The target is the hydrogenase maturation factor HypA.

Target sequence: MHELSLAMNIVEIVREEADKIGRCAVKRIDLEIGGHSGVVMEALTFAMDEAIKGTPLAEAKINYHWVEAVAACQECCQEFKPTEFDHICPHCNSMQTYLIHGKELKVKSVELEEL

Starting minibinder: QPPRLSPRHAELLLRYLRRRNGGSGRFILPLPIELAYNYEDDRWYPANDYSDYRRLMREIERLLEQYEGDLSDEEFDRLVDELDRIFDRFRREQ

A model of the two together, with the target as the first chain:
Amino acid sequence: MHELSLAMNIVEIVREEADKIGRCAVKRIDLEIGGHSGVVMEALTFAMDEAIKGTPLAEAKINYHWVEAVAACQECCQEFKPTEFDHICPHCNSMQTYLIHGKELKVKSVELEEL
Amino acid sequence: QPPRLSPRHAELLLRYLRRRNGGSGRFILPLPIELAYNYEDDRWYPANDYSDYRRLMREIERLLEQYEGDLSDEEFDRLVDELDRIFDRFRREQ
Repeated sequence: MHELSLAMNIVEIVREEADKIGRCAVKRIDLEIGGHSGVVMEALTFAMDEAIKGTPLAEAKINYHWVEAVAACQECCQEFKPTEFDHICPHCNSMQTYLIHGKELKVKSVELEEL
Repeated sequence: QPPRLSPRHAELLLRYLRRRNGGSGRFILPLPIELAYNYEDDRWYPANDYSDYRRLMREIERLLEQYEGDLSDEEFDRLVDELDRIFDRFRREQ
């Protein structure tokens, strides 16, 4: 629900890291967002577009990489796609399961161009 | 947070990056920074402590400190090989 503050933090982090190198413009920001991260993608997309306005990042392209949720069973060791309601391994009915992927919320990389 | 590179170190790093991108001034900086929300102060913070990225930047800076003055082509080629090893190790650890 706080996609604007998330976007503002991402912009701040990217600006700071680019400034450490100096003499570069940010051309692209690569984000990795998991399906169980709690982020509403439409809200984040809007927030990022607003957050870059009036900054040196105003011309940057934002790439969003969606990460599908994947769980693993601790009993039978098989992987499965969890649903919002299903925390049980579909192969052995164990409740001893955990997410492997799906909670990602990160800046993966940026593309810089020397000025 | 690691300090800003000196102008000379920044120039050497940018020269390396140009070499690796076919003379282009365009390059990719890996920034695997994960974010988490703190409900106590209503803010987003890095979930990790930047340790892998900070380690990468410190290794780069330490290496660049070993190269003084104007570099010959041979010296720069050695620097390129060493930087390649640092970035390759970082990518494998991600």

Every structure and change in binding here comes from computation, and none has been measured.

## Design 1: position 28

We begin with the binder's Ile28 to Pro, in its first strand, where isoleucine rests against the target's Glu111. Predicted affinity falls sharply, so we keep the starting sequence. The model cannot place this binder reliably. Proline probably distorts the strand, whose neighbouring residues pair with HypA's backbone.

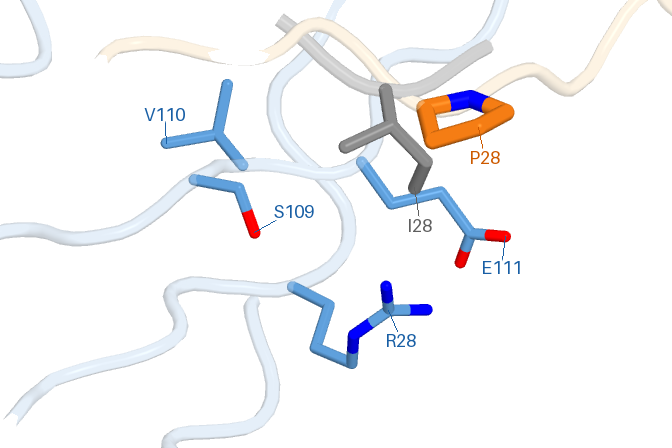
Ile28 to Pro, with the old side chain gray, the new one orange, and target residues including Val110 and Glu111 blue. Dashes in these pictures mark polar contacts in a single prediction; the text goes by what most predictions agree on, which may be fewer bonds.

## Design 2: position 35

Now take Leu35 to Trp, in the second strand. Leucine touches HypA's Leu6 and Ile10 and pairs with its Leu105 backbone. Predicted affinity is essentially unchanged, and leucine stays. Tryptophan reaches further, hydrogen bonding to the target's Asn9, but binder residues Leu31 and Ile33 give up nonpolar contacts, so gains and losses may cancel.

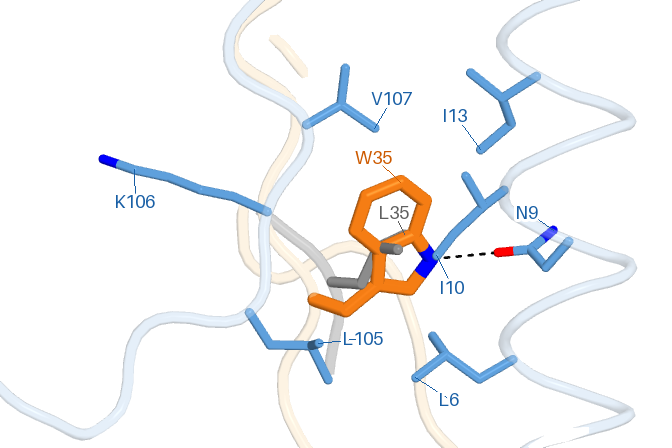
Leu35 to Trp among target residues including Leu6, Asn9, Ile10 and Leu105.

## Design 3: positions 14 and 25

Here Leu14 to Phe, in the first helix, comes with Gly25 to Asn, in a loop. Leucine touches the target's Ile21, and glycine bonds to its Glu114 backbone. Predicted affinity rises greatly, making this our working design. Phe14 spans HypA's Ile21, Arg23, Cys24 and Glu114, while Asn25 simply keeps the backbone bond. The broad ring looks the likelier contributor, though this pair cannot establish that.

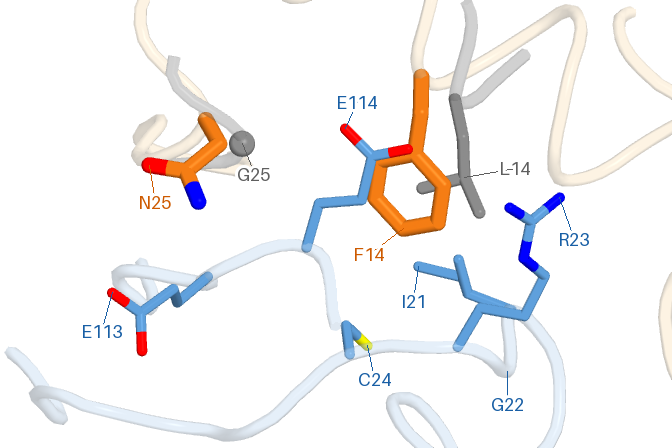
Leu14 to Phe and Gly25 to Asn, with the target's Ile21, Arg23, Cys24 and Glu114.

## Design 4: positions 27 and 57

Next come Phe27 to Met, in the first strand, and Met57 to Phe, in the second helix. Phe27 pairs with the target's Leu112 backbone, and Met57 grazes its Ile21. The exchange is predicted to be very damaging, and we drop it. Met27 keeps the pairing and meets HypA's Glu114, while Phe57 reaches its Lys20. These contacts do not explain the loss.

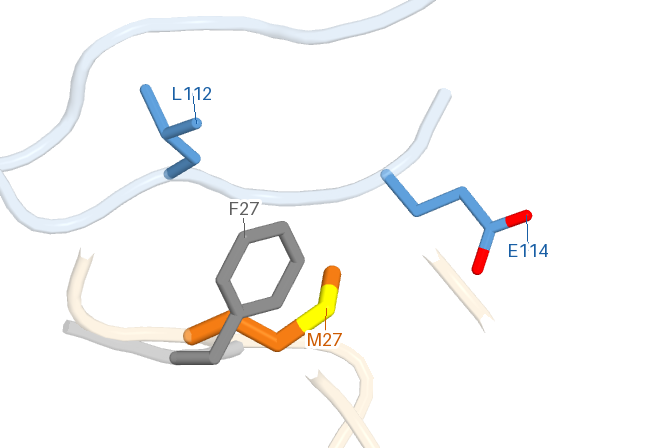
Phe27 to Met beside the target's Leu112 and Glu114.

## Design 5: positions 10 and 35

What about Ala10 to Ser with Leu35 to Met? Alanine, in the first helix, only brushes target residues Ile21 to Arg23, and leucine lies against HypA's Leu6 and Ile10. This design is more likely to bind, by the model, and both mutations carry forward. Ser10 hydrogen bonds to the backbone of the target's Ile21 and Gly22, and Met35 touches its Leu6, Ile13 and Leu105. A hydroxyl satisfying exposed backbone could help, as could a flexible chain fitting a nonpolar patch.

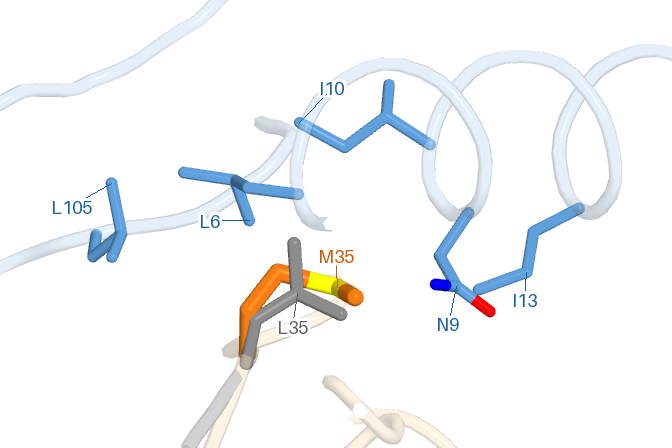
Leu35 to Met near the target's Leu6, Ile10, Ile13 and Leu105.

## Design 6: positions 27 and 31

We now combine Phe27 to Leu with Leu31 to Arg. Phe27 sits against HypA's Leu112, and Leu31, in the loop after the first strand, against its Glu17, Val107 and Val110. Predicted affinity falls steeply, and the working design stands. No dependable bound structure emerges. Putting a charge against valines may be costly, although losing the aromatic ring could also matter.

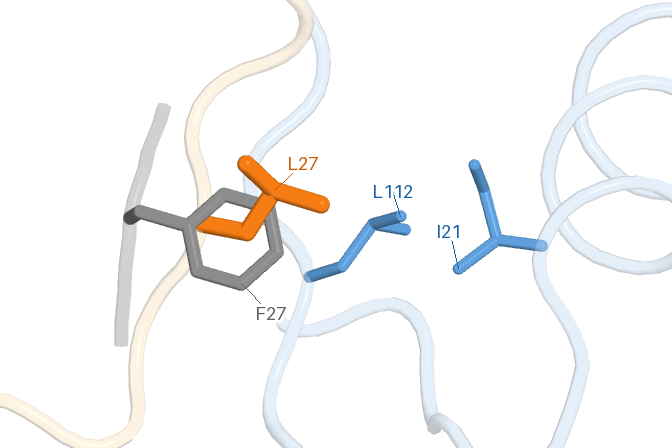
Phe27 to Leu with the target's Ile21 and Leu112.

## Design 7: positions 25 and 30

Consider Asn25 to Tyr with Pro30 to Gln. Asn25 bonds to the target's Glu114 backbone, while Pro30, in the first strand, skims its Lys108 and Ser109. The pair is predicted to be tolerated, without gain, and is not kept. Tyrosine retains the bond and leans on Glu114, and glutamine remains peripheral. Apparently neither side chain adds much.

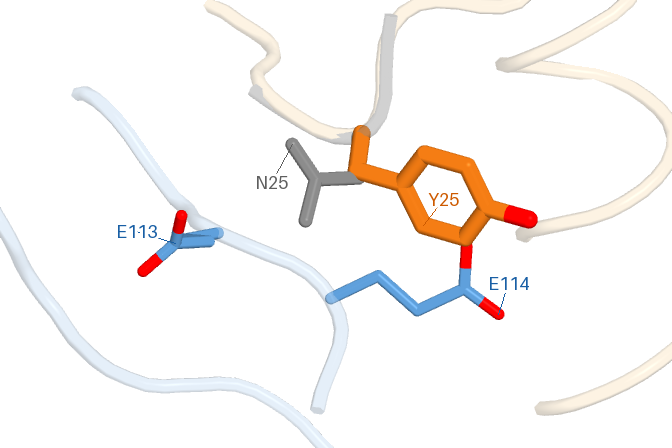
Asn25 to Tyr beside the target's Glu113 and Glu114.

## Design 8: positions 18 and 26

The mutations here are Arg18 to Lys, in the first helix, and Arg26 to Leu, in the first strand. Arg18 forms a salt bridge with HypA's Glu114. Arg26 bridges to its Glu111 and Glu113, while lying near its positive Lys27. By the model, this binder is less likely to bind, so both arginines stay. Lys18 preserves its bridge, but Leu26 touches the glutamates without complementing their charge, which is the likely cost.

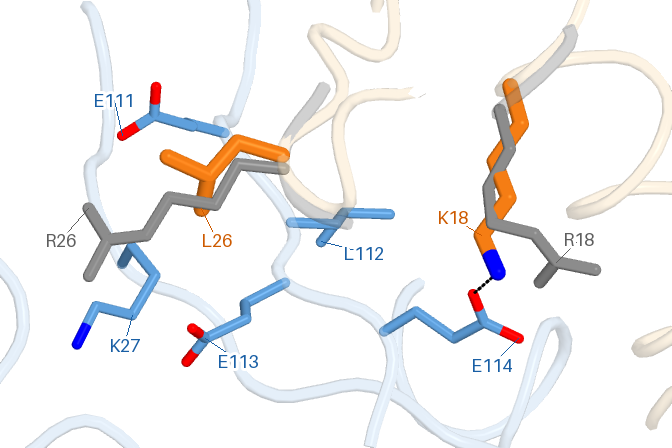
Arg26 to Leu and Arg18 to Lys, with the target's Lys27, Glu111, Glu113 and Glu114.

## Design 9: position 25

Now we see Asn25 to Thr alone, at the backbone link to the target's Glu114. Predicted affinity holds level, and asparagine remains. Threonine makes the same bond, as glycine and tyrosine do, suggesting that this position works mainly through its backbone.

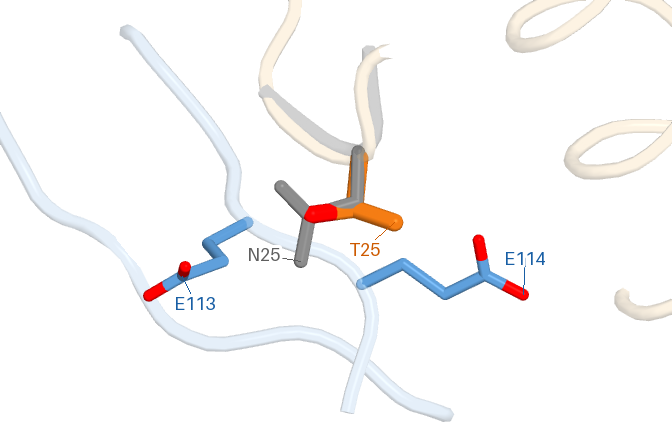
Asn25 to Thr next to the target's Glu113 and Glu114.

## Design 10: positions 27 and 30

Take Phe27 to Arg with Pro30 to Asp. Phe27 both touches and pairs with HypA's Leu112, while proline has only glancing contacts. The model makes binding far less likely, and we keep neither. Asp30 gains a salt bridge to the target's Arg28, but Arg27 loses the backbone bond and most contact with Leu112. Weakened strand pairing probably outweighs the new attraction.

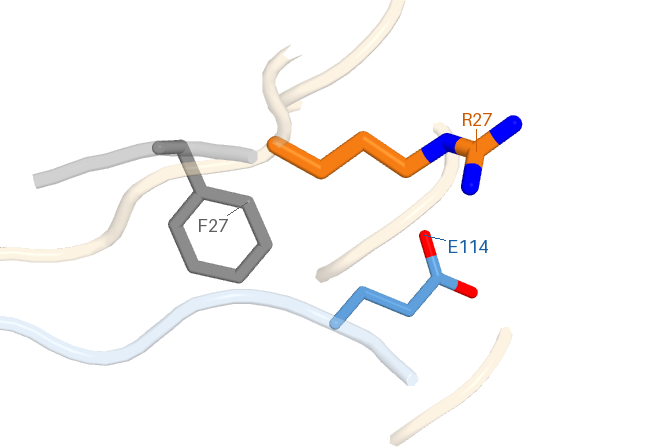
Phe27 to Arg near the target's Glu114, with the old binder superimposed on the new pose.

## Design 11: positions 4 and 14

Arg4 to His now accompanies Phe14 to Gln. Arg4, in the opening loop, bonds to the target's Asp19 backbone and touches its Lys20. Phe14 covers the patch around HypA's Ile21 and Cys24. Predicted affinity falls a long way, and both are discarded. His4 loses the Asp19 bond. Gln14 bonds to Ile21's backbone but covers less surface, and the binder's Leu5 and Ser10 lose hydrogen bonds. This whole end of the interface seems to loosen.

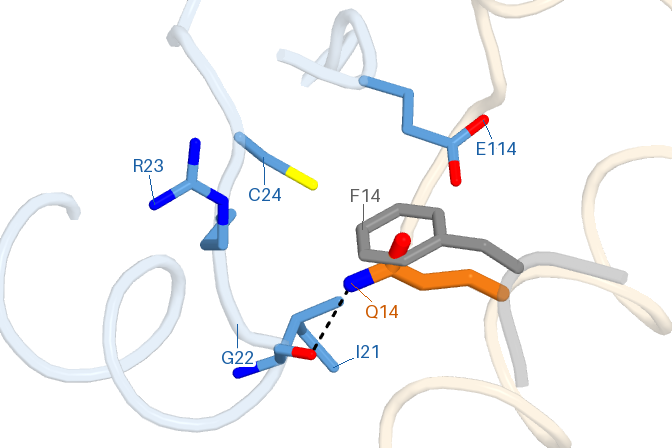
Phe14 to Gln with the target's Ile21, Arg23, Cys24 and Glu114.

## Design 12: position 14

What if Phe14 to Lys replaces that same ring on its own? It is predicted to be damaging, so phenylalanine stays. Lysine forms a salt bridge with HypA's Glu114 and bonds to its Gly22 backbone, yet leaves its Arg23 and Cys24. The binder's Leu5 and Ser10 again lose hydrogen bonds. The ring may seat its neighbours in a way that flexible polar chains cannot.

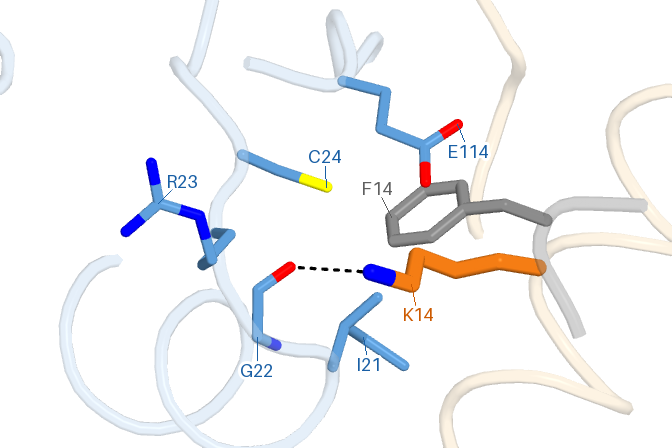
Phe14 to Lys among target residues including Ile21, Gly22 and Glu114.

## Design 13: positions 32 and 44

We turn to Pro32 to Gly, in the second strand, and Trp44 to Tyr, in the third. Proline hardly meets the target's Val107 and Lys108, and tryptophan lies across its Ser5, Leu6, Asn9 and Leu105. Predicted affinity rises, and this becomes the working design. Gly32 makes backbone hydrogen bonds with Val107 and Lys108, plausibly helped by flexibility and the amide hydrogen that proline lacks. Tyr44 touches HypA's His2, Leu6 and Leu105, and the binder's Asp42 now bonds to His2. Either mutation could be responsible.

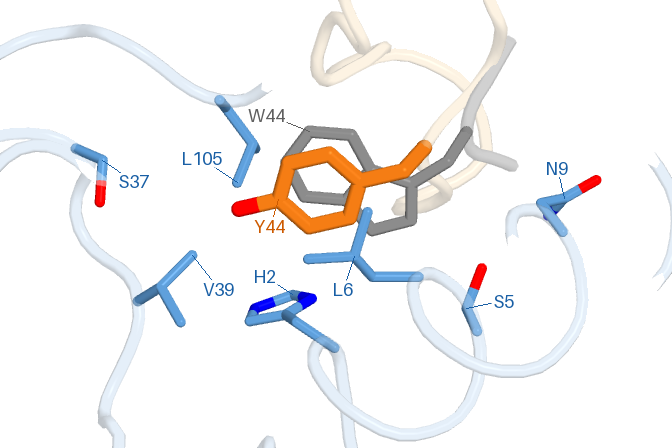
Trp44 to Tyr near the target's His2, Ser5, Leu6, Asn9 and Leu105.

## Design 14: positions 34 and 42

On those same strands come Glu34 to Tyr and Asp42 to Pro. Glu34 touches the target's Lys106, and Asp42 bonds to its His2. Predicted affinity stays about the same, and the working design is retained. Tyrosine adds a hydrogen bond to Lys106 while proline lets go of His2, perhaps an even trade.

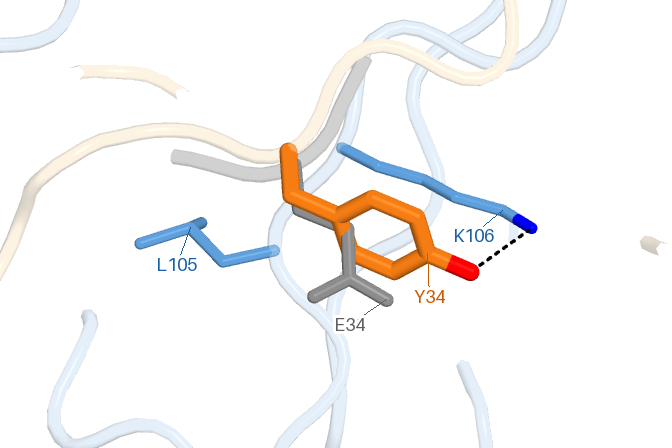
Glu34 to Tyr beside the target's Leu105 and Lys106.

## Design 15: positions 10 and 18

Back in the first helix, we have Ser10 to Asn and Arg18 to Asn. Serine bonds to HypA's backbone at Ile21 and Gly22, and arginine pairs with its charged Glu114. The combination is predicted to be severely damaging and is set aside. Asn10 keeps serine's bonds, but Asn18 offers only a neutral hydrogen bond to Glu114. The lost salt bridge may hurt, as may asparagine's poor fit in helices.

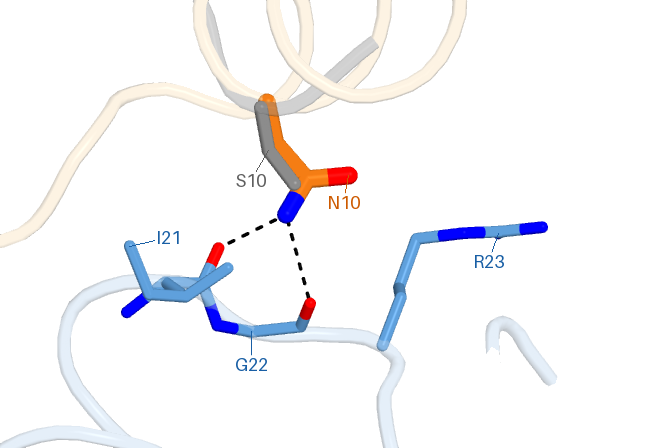
Ser10 to Asn with the target's Ile21, Gly22 and Arg23.

## Design 16: position 29

Now look at Leu29 to Phe, in the first strand. Leucine touches the target's Val110 and Leu112 and pairs with Val110's backbone. The mutation is predicted to be advantageous and joins the working design. Phenylalanine preserves the pairing and contacts HypA's Ile21 and Leu112, probably filling the nonpolar space between its helix and strand better. The binder's Gln1 and Pro2 also gain hydrogen bonds to the target's Lys20.

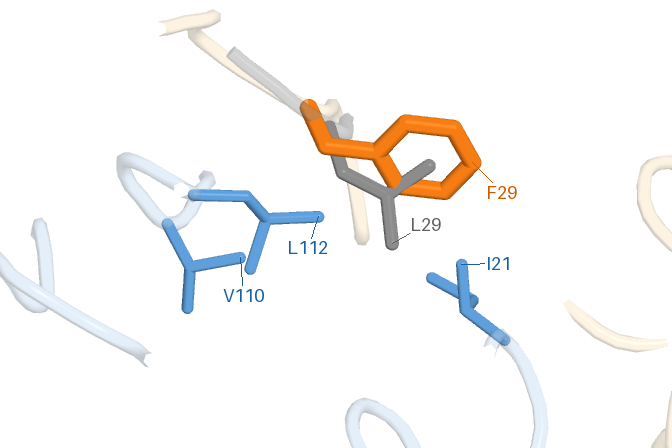
Leu29 to Phe with the target's Ile21, Val110 and Leu112.

## Design 17: positions 42 and 50

Here Asp42 to Thr comes with Tyr50 to Leu. Aspartate bonds to the target's His2, and tyrosine, in a loop, rests against its Glu17. Predicted affinity falls, so neither is adopted. Thr42 still holds His2, now through its own backbone, but Leu50 has no lasting contact with HypA. That loss may contribute, though the mutations are not tested separately.

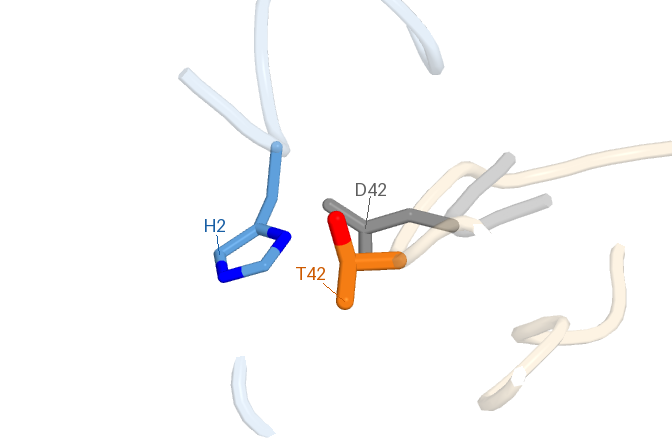
Asp42 to Thr beside the target's His2.

The best design overall is design 16, with predicted affinity far above the start. It carries Ala10 to Ser, Leu14 to Phe, Gly25 to Asn, Leu29 to Phe, Pro32 to Gly, Leu35 to Met and Trp44 to Tyr.

Its sequence is: QPPRLSPRHSELLFRYLRRRNGGSNRFIFPLGIEMAYNYEDDRYYPANDYSDYRRLMREIERLLEQYEGDLSDEEFDRLVDELDRIFDRFRREQ

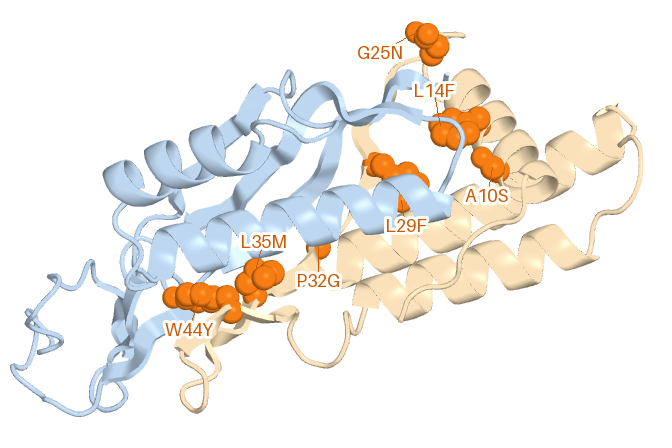
The final complex, with the target pale blue, the binder pale orange, and side chains that differ from the start as orange spheres.

So what does HypA want from a binder? The predictions favor backbone pairing along target residues Leu105 to Glu114, supplied by binder positions 25 to 35. That argues against proline at 28, and for glycine at 32, which is favored together with tyrosine at 44.

Around that pairing, they favor nonpolar coverage. The clearest cases are phenylalanines at binder positions 14 and 29, both against the target's Ile21. Paired mutations also support methionine at 35 with serine at 10, and keeping Phe27, Leu31 and Tyr50. Binder positions 18 and 26 appear to need positive charge, facing HypA's Glu111, Glu113 and Glu114, while 25 accepts varied side chains.

Above all, the predictions discourage trading the binder's nonpolar contacts at 14, 27 or 31 for polar or charged groups, even when the design gains a new salt bridge.